# Designing an antibody Fv against UPF0102 protein M2299_003213

The surface this antibody covers on UPF0102 protein M2299_003213, from Pseudomonadota, centres on a helix that is rich in arginine at one end, together with neighbouring loops and strands. Every structure and outcome described here is a computed prediction, untested in the laboratory.

Target sequence: MVAEHLQRGSAVETAAEQHLQQAGLQPRARNVRYRGGELDLVMDDAGTVVFVEVRYRARQDFGGGAASVDPRKCRRLIHAAQLYLQEHPAVANAPCRFDVVEATGEPPQLHWLRDAFRLDDC

Starting design: VH: EVQLVQSGAEVKKPGASVKVSCKASGYTFTNYGISWVRQAPGQRLEWMGYINPGDGKTKYNEKFTGRVTITRDTSASTAYMELSSLRSEDTAVYYCARGLGNEDIARLGAFAYWGQGTLVTVSS VL: DIQMTQSPSSLSASVGDRVTITCRASQDIDFELNWYQQKPGKAPKLLLYYSDYLQSGVPSRFSGSGSGTDYTLTISSLQPEDFATYFCQQYLKRPFTFGGGTKVEIK

In silico complex, binder last:
Amino acid sequence: MVAEHLQRGSAVETAAEQHLQQAGLQPRARNVRYRGGELDLVMDDAGTVVFVEVRYRARQDFGGGAASVDPRKCRRLIHAAQLYLQEHPAVANAPCRFDVVEATGEPPQLHWLRDAFRLDDC
Amino acid sequence: EVQLVQSGAEVKKPGASVKVSCKASGYTFTNYGISWVRQAPGQRLEWMGYINPGDGKTKYNEKFTGRVTITRDTSASTAYMELSSLRSEDTAVYYCARGLGNEDIARLGAFAYWGQGTLVTVSS
Amino acid sequence: DIQMTQSPSSLSASVGDRVTITCRASQDIDFELNWYQQKPGKAPKLLLYYSDYLQSGVPSRFSGSGSGTDYTLTISSLQPEDFATYFCQQYLKRPFTFGGGTKVEIK
């Protein structure tokens, strides 16, 4: 039996990707995995490579308002993004950013946080 | 191809200053951070500091606080390191080095590309 | 600052030998460790990053392993061009710090 949270996670990622496509972003990759980190979605926004973290938020806000990523997870996301760019020379020198899509409720309501974190936030 | 070409060897007296240049080519200069690393004879490598060439922000090893200044000239694709109040123990080869990843996302600690090194000799 | 301790400080080996070099950090560095090769009069050359990822152009006889505070560089079959000094370096926290080096000499 596929765990319900795994099916929900995949459905939420699909909904997030569609939401971003409706806003004009183009998909590049999904569920990219490396030793030491992984990327949920990779999108293109007019020549900018956008690394998107998708998370299901079922509970109270963390406070602070902005998406917060613990330092270890942040370093792993940066590591994975670095590897992605090295493997894709066509975009290796492109500008890039990290976005977060938070999904809440059923059906999921999406909240897109552009530029959700930077190297200095880790 | 990525290249970092440094200025030539320098001989200085104690108390003087030295400014070493590092000209970058083969990539978009503003997209990758530049670190400065030195190696005294028979000693380990020592990270001195870093500059983000896009916005000019710097971070320094506190060991050198007050004596090291890192700058850049984006029109010349060149980074500079100036070390003041030189002492004999500052005799070393000074390297510039570029990080592995894009400045927007990368931690600047994995040095994939290095300049050829600049020997600075401090003697009375 | 995070202290990096390498061992051995030097070793002698023959072409074809398996060589193992160790690096210990004064605290958990969560795989954020690089390995460099340096030959006399030359700048360091990045071999491995994130403990075990091979830099482009580096032969597959170089490999990394380890976790936490203890990391290892292995050369599976030493070649004539591998006689050099090897350094580890952590990049978890600034200032980035390097090990003291391991000189690999021809026997």

Residues are numbered sequentially along each chain. Antibody residues are marked heavy or light, and all others belong to the target. Each trial mutates the best design so far, called the incumbent, and is compared with it.

Trial 1. Q: What happens when heavy N102W puts a tryptophan into CDR-H3? A: The modelled interaction gets much weaker, and the starting design stays. Heavy Asn102 hydrogen bonds to the backbone of target Ala94, whereas the mutant cannot be placed reliably on the target. A bulky ring may not fit where a small amide approaches the backbone, though no dependable structure confirms this.

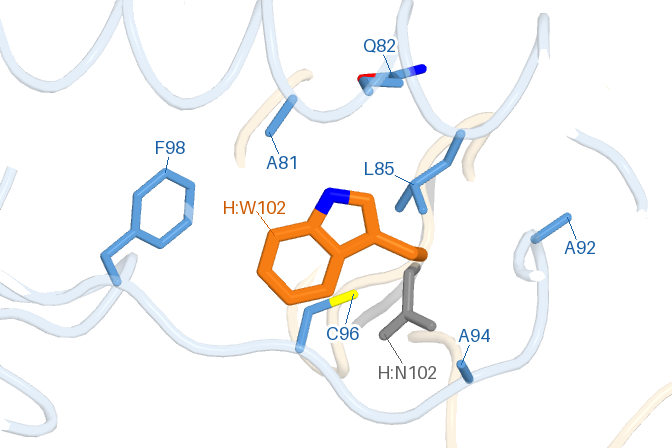
Heavy N102W near target Leu85, Ala92 and Ala94, with the old side chain gray, the new one orange and target residues blue. Each close-up shows one of several predicted models, with close polar atoms joined by dashes; the text counts only contacts that most of the models share.

Trial 2. Q: How does heavy D104Y, exchanging an acid for an aromatic ring in CDR-H3, fare? A: It is computed to be favorable and joins the incumbent. Heavy Asp104 touched Cys96 and hydrogen bonded to its backbone. The tyrosine gives up that bond but lies against both Pro95 and Cys96, while heavy Asn102 gains a hydrogen bond to the Ala92 backbone. Aromatic rings often pack well against proline, which may explain why the exchange pays.

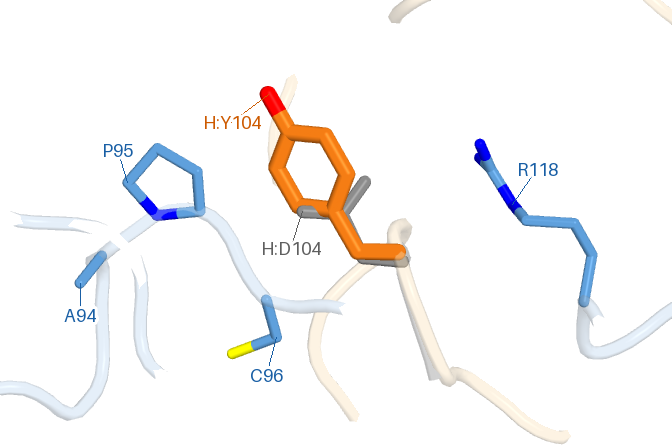
Heavy D104Y with target Ala94, Pro95, Cys96 and Arg118.

Trial 3. Q: What follows from heavy Y104W/light E32D, which enlarges that ring and shortens an acid in CDR-L1? A: The pair is computed to be strongly unfavorable and is dropped. In the incumbent, heavy Tyr104 rests on Pro95 and Cys96, and light Glu32 forms a salt bridge with Arg75. The mutant has no trustworthy binding arrangement. Tryptophan could be too large or aspartate too short, but their effects cannot be separated.

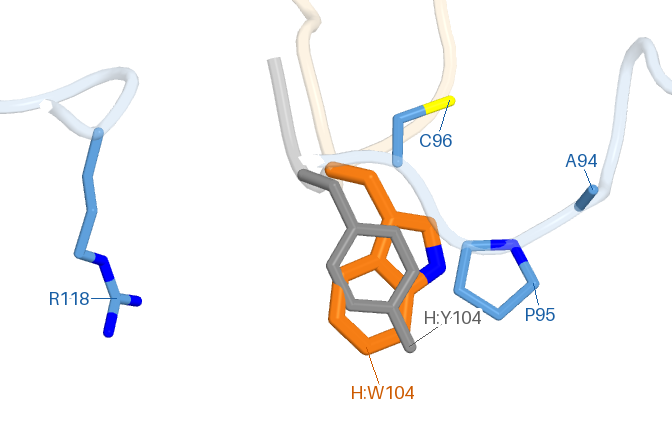
Heavy Y104W with target Ala94, Pro95, Cys96 and Arg118.

Trial 4. Q: What does heavy A106W do by adding bulk further along CDR-H3? A: The modelled interaction gets weaker, so the incumbent keeps its alanine. Heavy Ala106 only grazes Gln82 and Leu119. Tryptophan settles against Leu119 and heavy Ile105 gains contact with Ile78, but the hydrogen bonds from heavy Asn102 to Ala92 and from light Tyr50 to Arg76 disappear. Making room for the ring may disturb more than its packing repays.

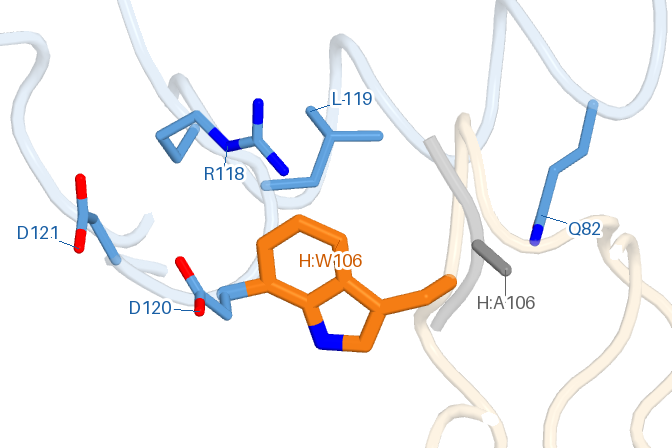
Heavy A106W with target Gln82, Leu119 and Asp120.

Trial 5. Q: Does a positive charge in CDR-L1, through light F31R, make a difference? A: The modelled interaction is about the same, and the mutation is not kept. Neither phenylalanine nor arginine makes a lasting contact with the target, which probably explains why such different chemistry matters so little.

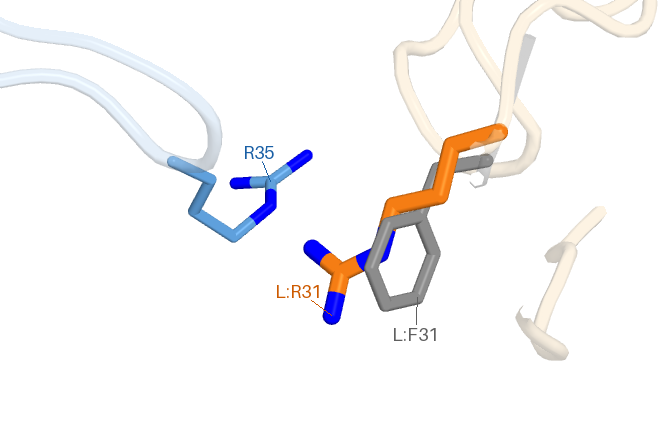
Light F31R with target Arg35.

Trial 6. Q: How does the design respond when heavy E103S removes a charge from CDR-H3? A: The modelled interaction gets stronger, and serine is carried forward. Heavy Glu103 had no persistent target contact, and serine merely brushes Leu119, so the contacts do not explain the gain. One possibility is that a small, neutral residue lets the loop settle more easily.

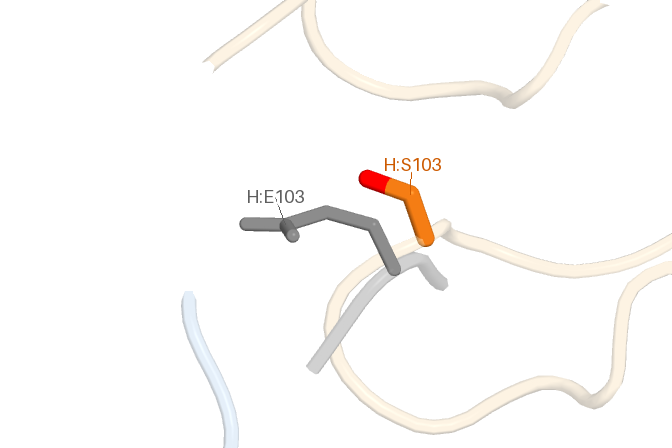
Heavy E103S, with no target residue close enough to draw.

Trial 7. Q: What comes of heavy I105K, which trades a branched hydrocarbon in CDR-H3 for a charged side chain? A: It is computed to be highly unfavorable, and isoleucine stays. Heavy Ile105 nestles among Ala81, Gln82, Leu85, Cys96, Phe98 and Leu119. In the mutant's altered pose, lysine keeps only Leu119 and lies near the similarly charged Arg118. The likely lesson is that this largely nonpolar patch cannot compensate for burying a charge.

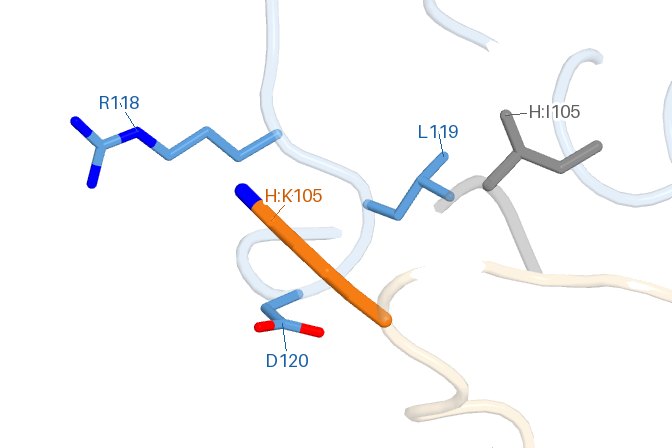
Heavy I105K with target Arg118, Leu119 and Asp120, the old binder overlaid on the new pose.

Trial 8. Q: What is the effect of light L92M in CDR-L3? A: The mutation is computed to be roughly neutral, leaving the incumbent in place. Leucine and methionine both lean against Arg75. These nonpolar side chains are similar in size and appear to do the same job.

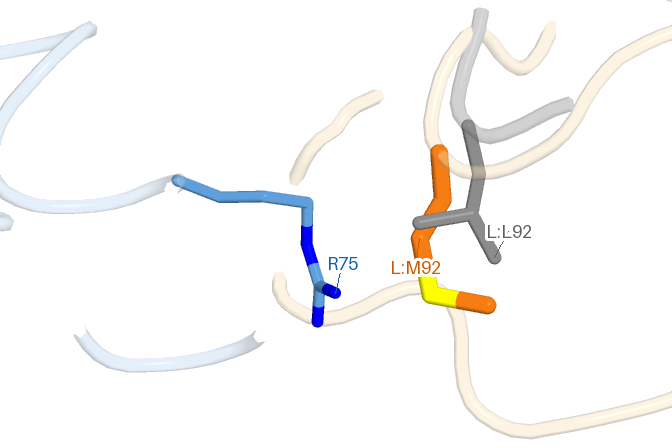
Light L92M with target Arg75.

Trial 9. Q: What if heavy N31I makes a CDR-H1 position nonpolar? A: The modelled interaction hardly changes, and isoleucine is not adopted. The hydrogen bond from heavy Asn31 to the Asn93 backbone gives way to packing against that residue, and heavy Leu100 gains contact with Gln86. The added packing may roughly offset the lost bond.

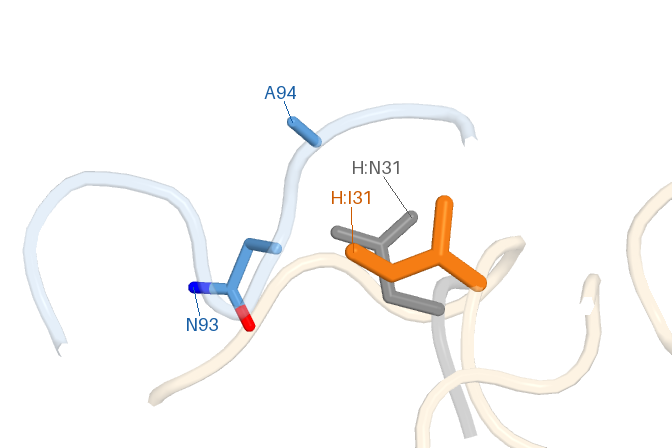
Heavy N31I with target Asn93 and Ala94.

Trial 10. Q: How does light Y50T, placing a smaller hydroxyl-bearing residue in CDR-L2, turn out? A: The modelled interaction gets far weaker, and tyrosine is retained. Light Tyr50 lies against Gly36 and His79. Threonine still touches His79 and makes a backbone hydrogen bond to Arg35, but it loses Gly36, and light Tyr53 loses both its hydrogen bond and its packing with Arg35. The ring at light 50 may therefore help position its neighbour as well as cover the target.

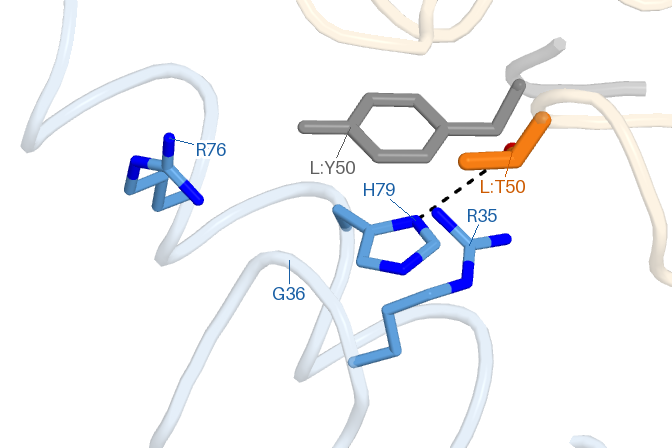
Light Y50T with target Arg35, Gly36, Arg76 and His79.

Trial 11. Q: What happens when light Y53D puts an acid in CDR-L2 beside target Arg35? A: The change is computed to be very unfavorable and is discarded. Light Tyr53 hydrogen bonds to the Arg35 backbone and spreads across Arg35, His79 and Leu83. Aspartate makes a salt bridge with Arg35 and a hydrogen bond to His79, but the packing is gone. These polar links must compete with water, and apparently cannot replace the ring's broad contact.

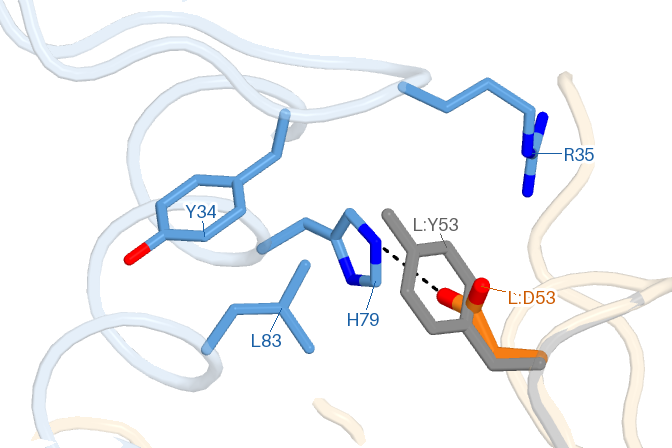
Light Y53D with target Tyr34, Arg35, His79 and Leu83.

Trial 12. Q: Back in CDR-H1, what does heavy N31S do? A: The modelled interaction gets stronger, giving a new incumbent. Like asparagine, serine hydrogen bonds to the Asn93 backbone, but it also packs against that residue, and heavy Thr28 gains its own hydrogen bond to Asn93. Isoleucine offered packing without the bond, so a small polar side chain may succeed by allowing both.

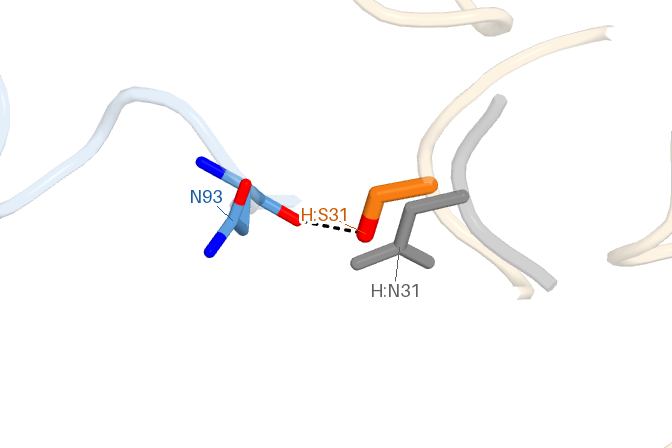
Heavy N31S with target Asn93.

Trial 13. Q: What does adding a hydroxyl through light F31Y do in CDR-L1? A: The computed result is essentially unchanged, and phenylalanine stays. Either ring only skims Arg76. Together with the arginine trial, this suggests a tolerant position at the rim of the interface.

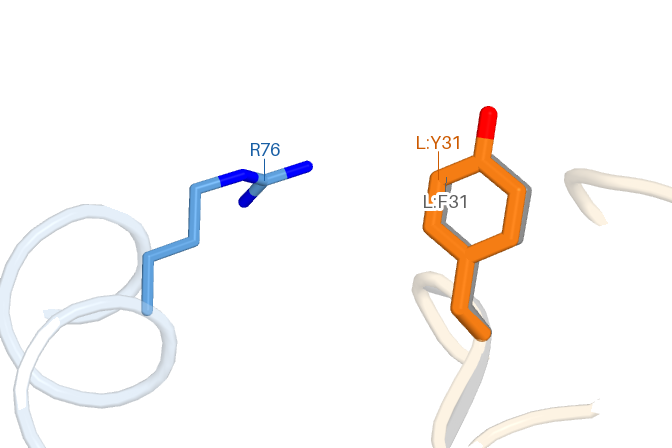
Light F31Y with target Arg76.

Trial 14. Q: How does heavy A106W/L108G fare, adding bulk at one CDR-H3 position and removing it at another? A: The pair is computed to be favorable, and both mutations are kept. Heavy Ala106 grazed Gln82 and Leu119, and tryptophan grazes only Leu119. Neither residue at heavy 108 holds a target contact, and light Tyr50 loses its contact with Gly36, so the contacts do not account for the gain. Glycine might give the loop room for the tryptophan that was unfavorable in trial 4. However, heavy L108G is never tested alone and the incumbent has changed since then, so neither mutation can take the credit.

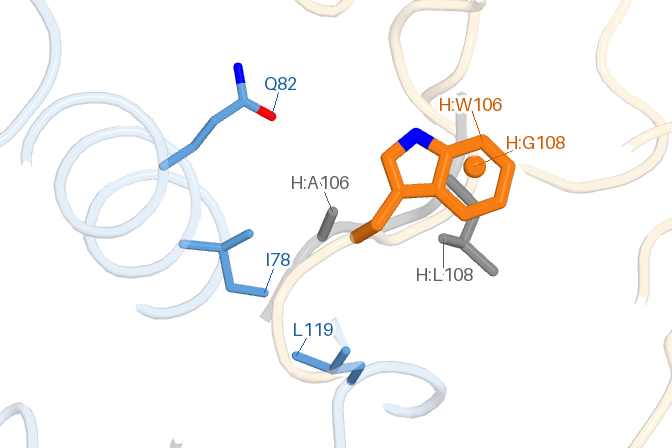
Heavy A106W/L108G with target Ile78, Gln82 and Leu119.

The best design overall comes from trial 14 and carries heavy N31S/E103S/D104Y/A106W/L108G with an unchanged light chain. Its modelled interaction is much stronger than that of the starting design, and its interface is predicted with confidence.

Final design: VH: EVQLVQSGAEVKKPGASVKVSCKASGYTFTSYGISWVRQAPGQRLEWMGYINPGDGKTKYNEKFTGRVTITRDTSASTAYMELSSLRSEDTAVYYCARGLGNSYIWRGGAFAYWGQGTLVTVSS VL: DIQMTQSPSSLSASVGDRVTITCRASQDIDFELNWYQQKPGKAPKLLLYYSDYLQSGVPSRFSGSGSGTDYTLTISSLQPEDFATYFCQQYLKRPFTFGGGTKVEIK

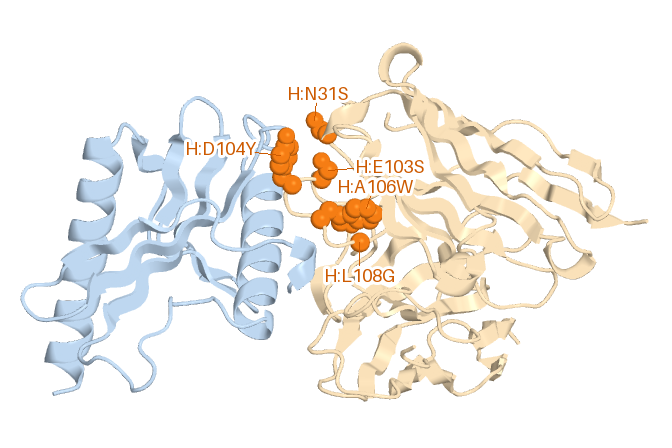
The whole final complex, with the target pale blue, the binder pale orange and side chains that differ from the start as orange spheres.

On the heavy chain, the predictions favor a CDR-H3 with a compact hydrogen-bonding residue at 102 for the Ala92 and Ala94 backbone, tyrosine at 104 against Pro95 and Cys96, and a hydrophobic residue at 105 against Gln82, Cys96 and Phe98. They also favor serine at heavy 31 beside Asn93 and, for less clear reasons, serine at heavy 103 and the pairing of heavy Trp106 with heavy Gly108.

On the light chain, they favor tyrosines at 50 and 53 around His79. Light Asp30, Glu32 and Asp52 form salt bridges with target arginines in both the starting and final models, although no trial isolates their contribution. Light 31 and 92 tolerate the substitutions tried.

The predictions argue against great bulk at heavy 102, a positive charge at heavy 105, tryptophan at heavy 106 as a lone mutation, and the heavy Y104W/light E32D pair. They also argue against trading either of those CDR-L2 rings for a small polar residue, even one that makes a new hydrogen bond or salt bridge.